# Reading a nanobody interface on the UPF0435 protein EBB45_07845

The target is the UPF0435 protein EBB45_07845 from Bacillaceae, possibly just one domain of it, and the binder is a 123-residue nanobody. Every structure and outcome here is computed by structure prediction, and none is measured in an assay.

Target sequence: MDLSKPSQENVVYIIEQMKEKLRMVNVDAMRSEHFTEEHYEDLLYLYEMVMKRDTFSPSEMQAIVTELGAFRK

Starting design: QVQLVESGGGLVQAGGSLRLSCTASGRTSSISLVAWFRQAPGKERDRVSAILVNLGLTWYHDSVKGRFTISRDNAKNTVYLQMNSLKPEDTAVYYCAANPPGSGWGEKDFQYWGQGTQVTVSS

The two are predicted to dock like this:
């Protein structure tokens, strides 16, 4: 997947990969339809941060969800 | 209110190292994201690195990966940028910027900015 170019397909991919990494299922804040290409660079930055670590505590997960909220449409 | 003060800039030869500090004061418990930006003369201000200070998650621009390390000391309300293997193209005024949780990550979203510290790398 070439993430260097914004696209809605890449937005969905990024969100789904973060859901898998954070082991979050059925979390409303992580539903891909809430996101568009408008904040693509910021989404990509958060994605890169999240993908560097293997595990997250519940409070760390909530902090990530809070940041993600600023990127919603 | 949060106030940010950068320090640690200076003149260094190519290949050298510098460590920048960004110390926050005021209502620092409301800060979650700290980023370093730099602006060379006549250029746009670019994001260099960022850290989510409560998580320790970091991000680096490709041009500095492997050479720069961002870190934090939350007890001192300070974020550091260790800059190694410096190149003349790293010459710029370096600014730290900070945001509360969920306030966005774009340059225009940052609520607090330091005054900047000059880094000059000679060949």
């Amino acid at each position: 997947m070439d993430l260097s170019k914004p696209s809605q397909e890449n937005v969905v991919y990024i969100i789904e990969q973060m859901k898998e990494k954070l082991r979050m299922v059925n979390v409303d804040a992580m539903r891909s339809e809430h996101f568009t290409e408008e904040h693509y660079e910021d989404l990509l930055y958060l994605y890169e941060m999240v993908m560097k670590r293997d595990t997250f505590s519940p409070s760390e997960m909530q902090a990530i969800v809070t940041e993600l909220g600023a990127f919603r449409k | 209110q949060v106030q940010l003060v950068e320090s640690g800039g200076g003149l260094v030869q190519a290949g050298g190292s510098l460590r920048l500090s960004c110390t926050a004061s005021g209502r620092t418990s409301s800060i979650s994201l700290v980023a370093w930006f730099r602006q060379a003369p006549g250029k746009e201000r670019d994001r260099v690195s960022a850290i989510l200070v409560n998580l320790g998650l970091t991000w680096y621009h490709d041009s500095v990966k492997g050479r720069f390390t961002i870190s934090r000391d939350n007890a001192k309300n300070t974020v550091y940028l260790q800059m190694n293997s410096l190149k003349p193209e790293d010459t710029a005024v370096y600014y730290c910027a900070a945001n509360p949780p969920g306030s966005g990550w774009g340059e225009k979203d940052f609520q607090y900015w330091g005054q900047g510290t000059q880094v000059t790398v000679s060949s």

Numbering is sequential along each chain, with no antibody scheme, and changes always refer to the binder.

The starting design lies across a largely helical face. From CDR3, Trp105 rests against target Asp42, Tyr45, Leu46, Met49 and Phe71. It also hydrogen-bonds to target Glu67, as do the binder's Ser32 and Gly102 backbone. In CDR2, Leu52, Leu57 and Trp59 surround target Met49, while the backbone at 55 and 58 bonds to target Arg53 and Lys52. Framework Arg47 forms a salt bridge with target Asp42, which also lies near the binder's like-charged Asp109.

## Candidate 1

Computationally, the binder carrying glycine 104 to leucine and glycine 106 to arginine compares favorably with the start. Both glycines only graze the target. Leu104 now packs against target His39, Ala70 and Phe71, while Arg106 brings positive charge near target Asp42 with little direct contact. The added hydrophobic burial plausibly outweighs losses elsewhere, including Trp105's hydrogen bond. This becomes the working design.

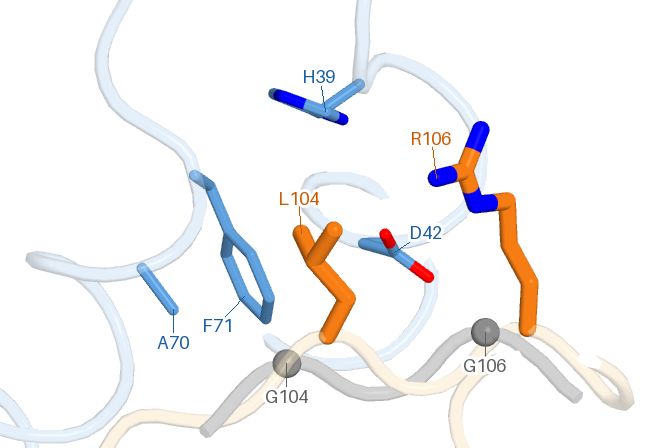
Glycine 104 to leucine and glycine 106 to arginine beside target His39, Asp42, Ala70 and Phe71, with old side chains gray, new ones orange and target residues blue. In every panel, a dashed line is a polar contact in that particular model; the discussion ignores those that don't recur across predictions.

## Candidate 2

Under alanine 50 to tyrosine and serine 103 to asparagine, predicted affinity moves upward. Ala50 hardly reaches target Met49, whereas Tyr50 lays an aromatic ring against target Tyr45. Asn103 stays as peripheral as the serine, so the tyrosine is the likelier contributor, though it is not isolated. Both changes carry forward.

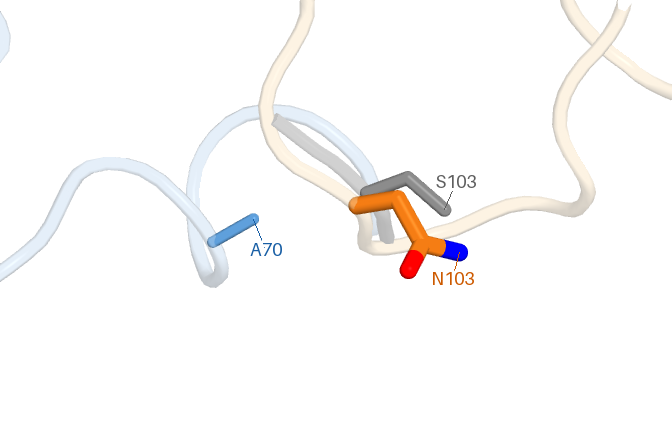
Serine 103 to asparagine beside target Ala70.

## Candidate 3

Given serine 32 to arginine and leucine 52 to valine, we would expect greatly diminished binding. The candidate has no reliable pose. In the working design, Ser32 bonds to target Glu67 and Leu52 packs between that glutamate and target Met49. Arginine may be too long despite its complementary charge, or valine too short.

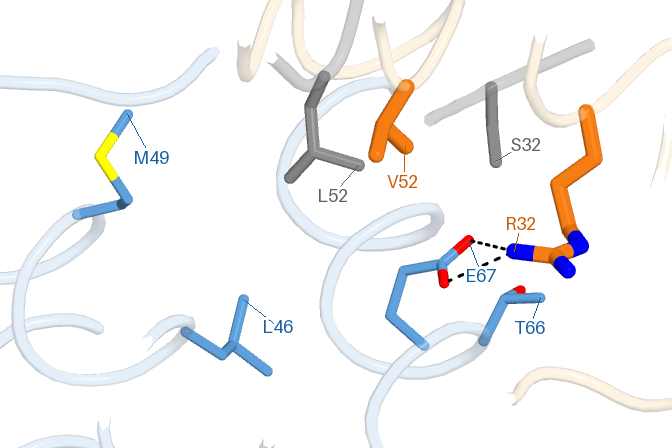
Leucine 52 to valine and serine 32 to arginine near target Leu46, Met49, Thr66 and Glu67.

## Candidate 4

Swapping tyrosine 50 to alanine and arginine 106 to glycine leaves a much weaker predicted binder. Position 50 loses its hold on target Tyr45, as does Arg47's hydrogen bond, and the positive charge near target Asp42 at 106 disappears. Leu104 and Asn103 are still present, so they evidently cannot sustain the working design's advantage alone.

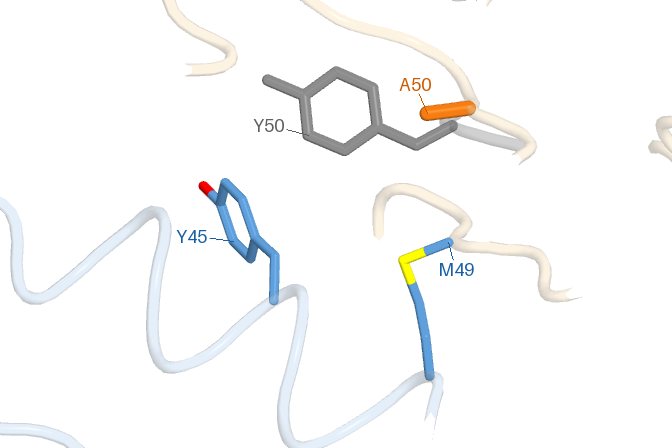
Tyrosine 50 to alanine beside target Tyr45 and Met49.

## Candidate 5

With leucine 33 to lysine and asparagine 103 to glutamine, the binder is likely far looser than the working design. Lys33 trades a faint contact with target Met49 for a salt bridge to target Glu67, and Gln103 stays marginal. But Leu52 and Trp105 stop packing on that glutamate, and Trp105 leaves target Phe71. The new ion pair may come at the expense of more valuable packing.

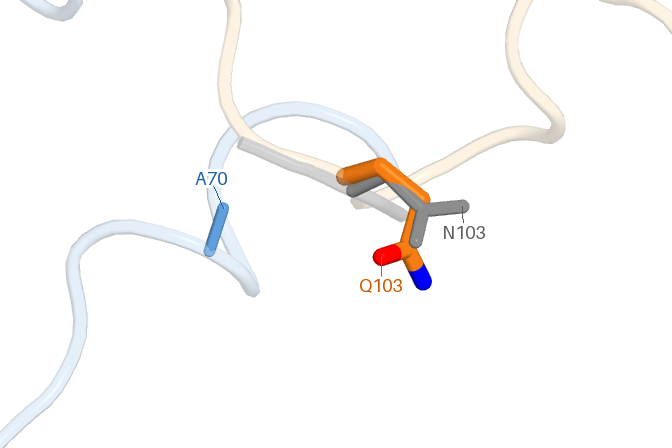
Asparagine 103 to glutamine beside target Ala70.

## Candidate 6

Under proline 101 to lysine and leucine 104 to glycine, the modelled interface becomes much weaker. Lys101 reaches target Thr66, which the proline only brushes, but Gly104 has no side chain to cover target His39 and Phe71. Losing that cover probably matters, and removing proline may also loosen CDR3.

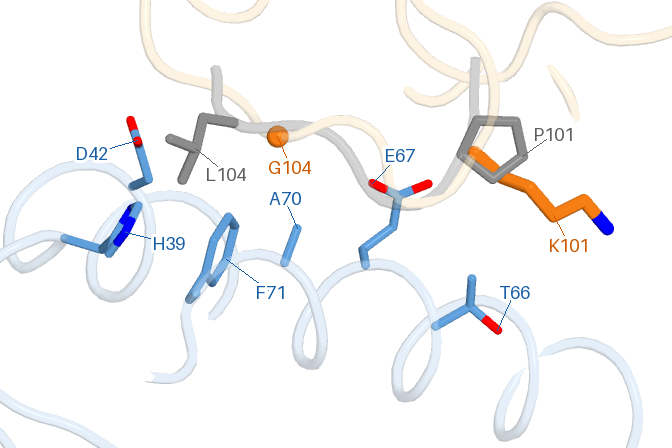
Leucine 104 to glycine and proline 101 to lysine near target His39, Thr66, Ala70 and Phe71.

## Candidate 7

Computationally, the binder carrying leucine 57 to alanine and glycine 102 to valine compares very unfavorably with the working design. No trustworthy complex emerges. Alanine is probably too small to replace Leu57 against target Met49, Arg53 and Phe56, while valine may strain the backbone where Gly102 bonds to target Glu67. Either could be responsible.

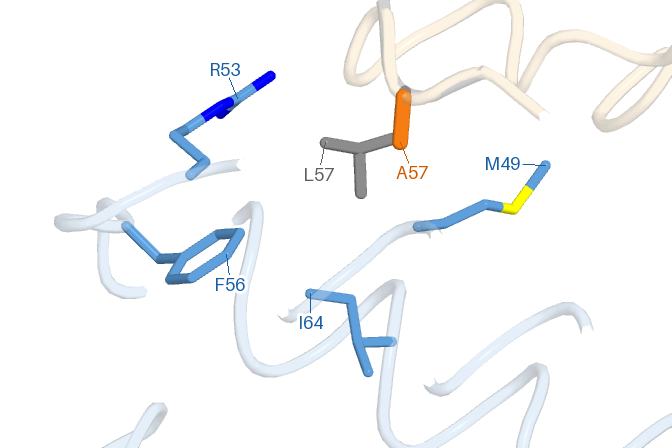
Leucine 57 to alanine, laid onto the earlier design's pose, near target Met49, Arg53, Phe56 and Ile64.

## Candidate 8

Under proline 101 to alanine and asparagine 103 to serine, predicted affinity moves downward. Old and new residues alike merely skim the target around Thr66, Glu67 and Ala70. Trp105 trades packing on target Glu67 for Asp42, hinting at altered loop shape, but direct contacts explain little.

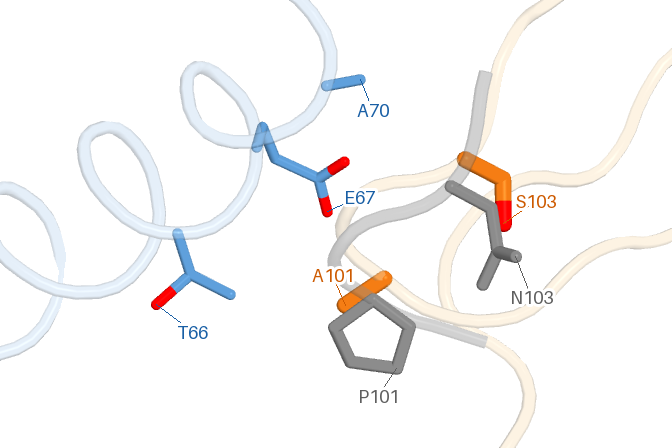
Asparagine 103 to serine and proline 101 to alanine near target Thr66, Glu67 and Ala70.

## Candidate 9

Given leucine 104 to serine and tryptophan 105 to arginine, expected binding is sharply diminished. Ser104 gives up the packing on target His39 and Phe71. Arg105 forms a salt bridge with target Glu67 but abandons the tryptophan's contacts with target Tyr45, Leu46 and Met49, and the pose shifts. Charge pairing seems a poor substitute for filling this hydrophobic patch.

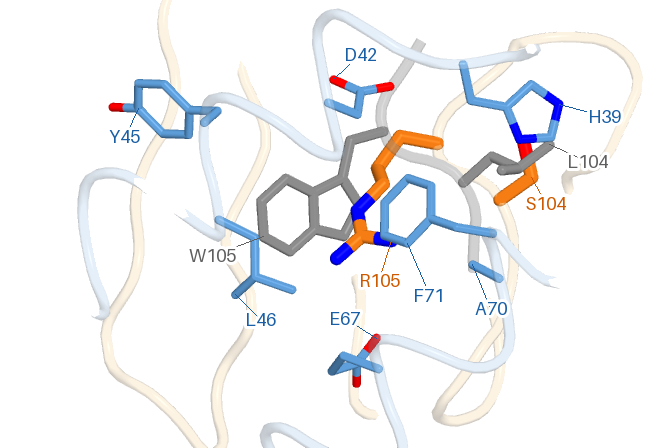
Tryptophan 105 to arginine and leucine 104 to serine among target His39, Asp42, Tyr45, Leu46, Glu67 and Phe71.

## Candidate 10

Swapping leucine 52 to methionine and leucine 55 to phenylalanine leaves a weaker predicted binder. Met52 keeps target Met49 but loses Glu67. Phe55 retains the backbone bond to target Arg53 and packing on Glu60, while moving from target Ile64 toward Ser59 and Ala63. A bulky ring may fit this partly polar edge poorly.

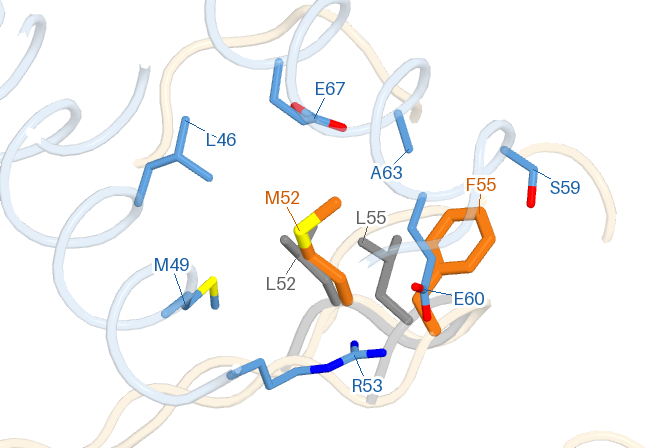
Leucine 55 to phenylalanine and leucine 52 to methionine near target Met49, Arg53, Ser59, Glu60, Ala63 and Glu67.

## Candidate 11

With isoleucine 51 to phenylalanine and leucine 52 to methionine, the binder is likely on par with the working design. Position 51 has little contact either way, and Met52 exchanges target Glu67 for Leu46 while keeping Met49. Methionine thus looks tolerable, which points toward Phe55 as the previous candidate's problem. Neither change is kept.

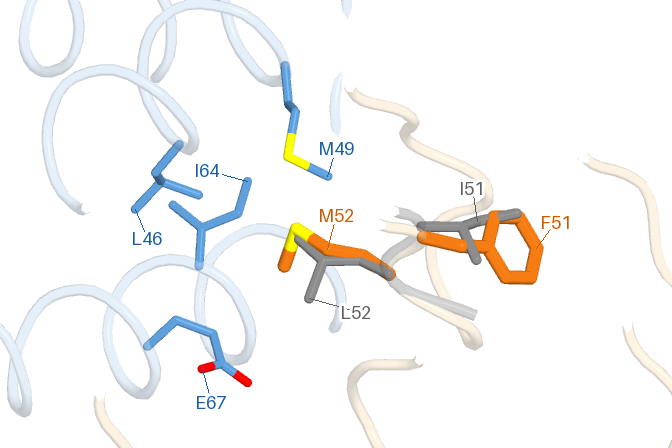
Leucine 52 to methionine and isoleucine 51 to phenylalanine near target Leu46, Met49, Ile64 and Glu67.

## Candidate 12

Under leucine 55 to threonine and arginine 106 to lysine, the modelled interface becomes stronger. Lys106 makes a hydrogen bond to target His39 and a salt bridge with Asp42, where arginine only hovers. The smaller Thr55 keeps the contacts with target Arg53 and Glu60, and Leu57 takes over target Ile64. Better charge placement plausibly helps, even though Gly102 loses its bond to target Glu67. Both changes join the working design.

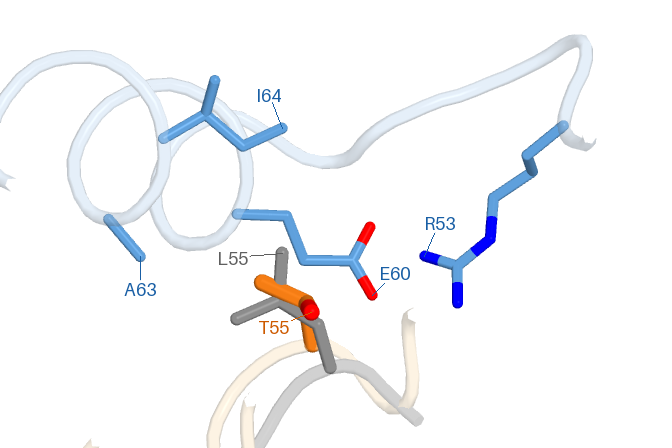
Leucine 55 to threonine near target Arg53, Glu60, Ala63 and Ile64.

## Candidate 13

Computationally, the binder carrying serine 32 to lysine and tyrosine 50 to serine fares far worse than the working design. Its placement is too uncertain to read. The changes remove the hydroxyl that bonds to target Glu67 and the ring against target Tyr45. This echoes the result with arginine at 32, though both times another change is involved.

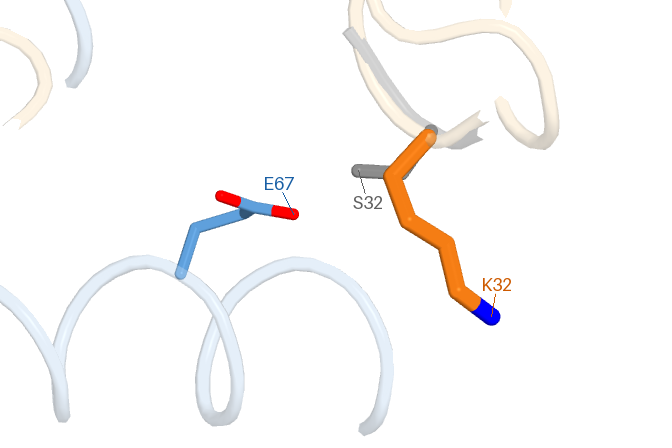
Serine 32 to lysine, laid onto the earlier design's pose, beside target Glu67.

## Candidate 14

Under tyrosine 50 to alanine and threonine 55 to leucine, predicted affinity falls. Leu55 reclaims target Ile64 from Leu57, but Ala50 cannot reach target Tyr45. Arg47's hydrogen bond to that tyrosine goes too, as does Trp105's to target Glu67. Tyr50 may therefore help position its neighbors as well as packing.

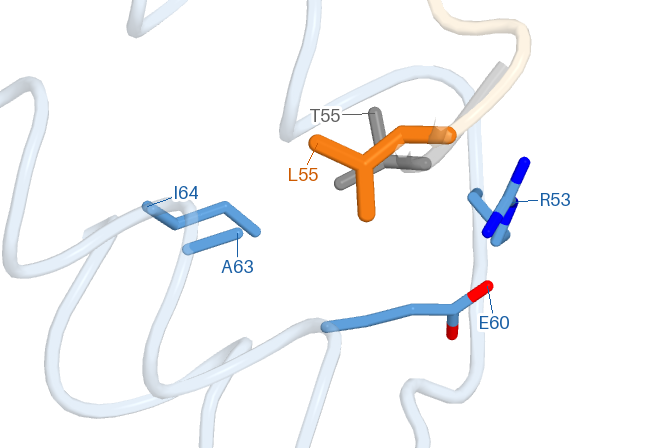
Threonine 55 to leucine near target Arg53, Glu60, Ala63 and Ile64.

## Candidate 15

Given tyrosine 50 to alanine and lysine 106 to glycine, we would expect severely diminished binding. The packing on target Tyr45 goes, along with the lysine's bonds to target His39 and Asp42, and Trp105 lets go of target Glu67. The drop exceeds that of the previous candidate, which also has Ala50, suggesting that Lys106 matters in its own right.

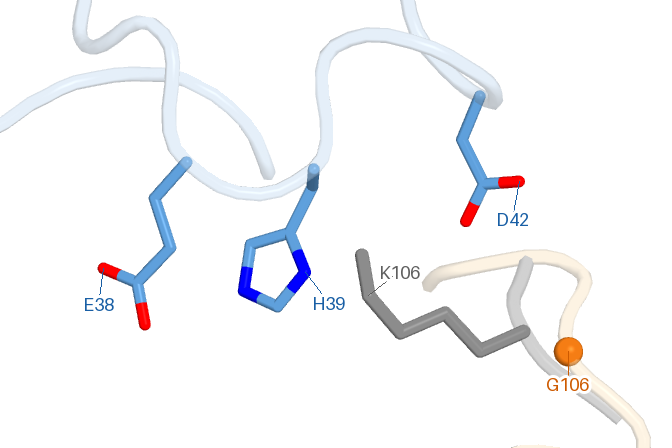
Lysine 106 to glycine near target Glu38, His39 and Asp42.

## Candidate 16

Swapping tryptophan 105 to tyrosine and lysine 106 to glycine leaves a far weaker predicted binder. Tyr105 preserves the hydrogen bonds to target Asp42 and Glu67 and the packing on Tyr45 and Phe71, but its smaller ring misses target Leu46 and Met49. Gly106 again forfeits the salt bridge, so the cost cannot be assigned to the ring alone.

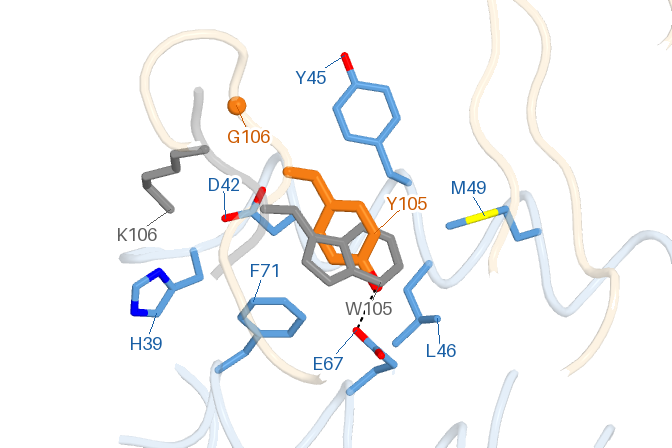
Tryptophan 105 to tyrosine and lysine 106 to glycine among target His39, Asp42, Tyr45, Leu46, Met49, Glu67 and Phe71.

## Candidate 17

With tyrosine 50 to aspartate and threonine 58 to serine, the binder is likely much looser. Asp50 still packs on target Tyr45 and even hydrogen-bonds to it. However, Arg47 leaves that tyrosine, Ser58 loses the backbone bond to target Lys52, and Trp59 loses its bond to target Glu48. Negative charge may disturb this acidic neighborhood, and simply touching target Tyr45 appears insufficient.

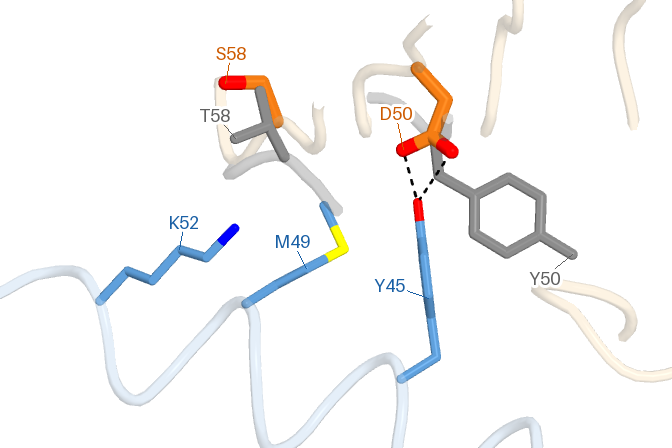
Tyrosine 50 to aspartate and threonine 58 to serine near target Tyr45, Met49 and Lys52.

## Candidate 18

Under proline 101 to valine and leucine 104 to asparagine, the modelled interface weakens greatly. Val101 makes no lasting contact, and polar Asn104 leaves target His39 and Phe71, only brushing Glu67. The unchanged Lys106 also loses its bonds to target His39 and Asp42, suggesting that this stretch of CDR3 seats as a unit.

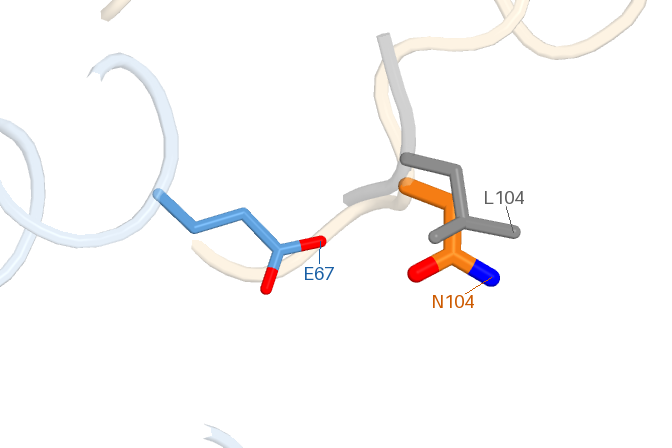
Leucine 104 to asparagine near target Glu67, with the old binder laid onto the new pose.

## Candidate 19

Computationally, the binder carrying tryptophan 59 to tyrosine and glycine 102 to phenylalanine compares very poorly with the working design. The prediction settles on no dependable pose. Tyrosine may not reproduce Trp59's packing on target Tyr45, Glu48 and Met49 or its hydrogen bond to Glu48. Phenylalanine may also be too large where Gly102 passes target Thr66, Glu67 and Ala70.

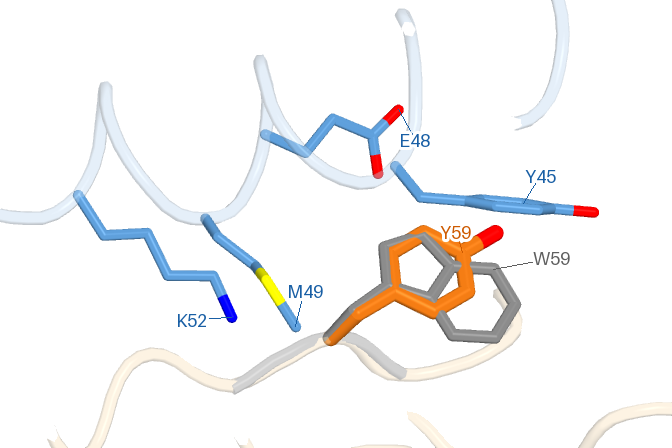
Tryptophan 59 to tyrosine, laid onto the earlier design's pose, near target Tyr45, Glu48, Met49 and Lys52.

## The final design

The best design overall is candidate 12, predicted to bind far better than the start, with a confidently modelled interface. It differs from the start at Tyr50, Thr55, Asn103, Leu104 and Lys106.

Final design: QVQLVESGGGLVQAGGSLRLSCTASGRTSSISLVAWFRQAPGKERDRVSYILVNTGLTWYHDSVKGRFTISRDNAKNTVYLQMNSLKPEDTAVYYCAANPPGNLWKEKDFQYWGQGTQVTVSS

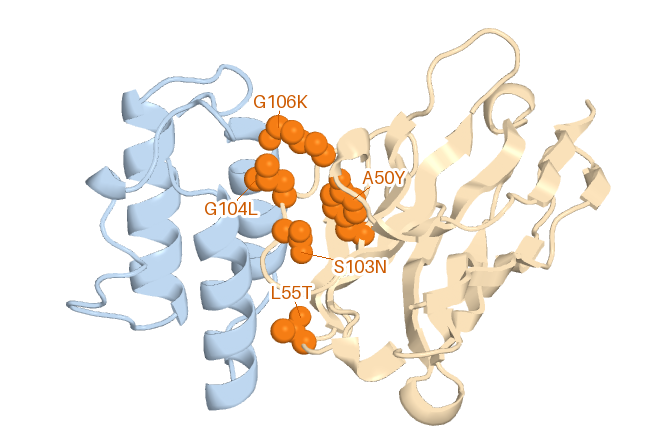
The whole final complex, with the target pale blue, the binder pale orange and side chains that differ from the start as orange spheres.

## What this target wants

Because changes come in pairs, individual preferences remain inferences. The predictions favor broad hydrophobic coverage of target Tyr45, Leu46, Met49 and Phe71. In CDR3, that means tryptophan at 105, which also bonds to target Glu67, and leucine at 104. In CDR2, it means aromatic Tyr50 and Trp59 against target Tyr45, Leu57 beside target Phe56, and leucine or perhaps methionine at 52.

Around that core, they favor well-placed polar groups: Lys106 toward target His39 and Asp42, Arg47 on target Tyr45, and a small Ser32 at target Glu67. Threonines at 55 and 58 accompany the backbone bonds to target Arg53 and Lys52. Pro101, Gly102 and Asn103 touch little but may preserve the loop's shape.

The predictions disfavor small or polar replacements in the hydrophobic core, glycine at 106, acid at 50, and bulk at 32, 55 or 102. They also disfavor aiming new positive charges at target Glu67: wherever such a salt bridge forms here, nearby packing is lost and predicted binding falls.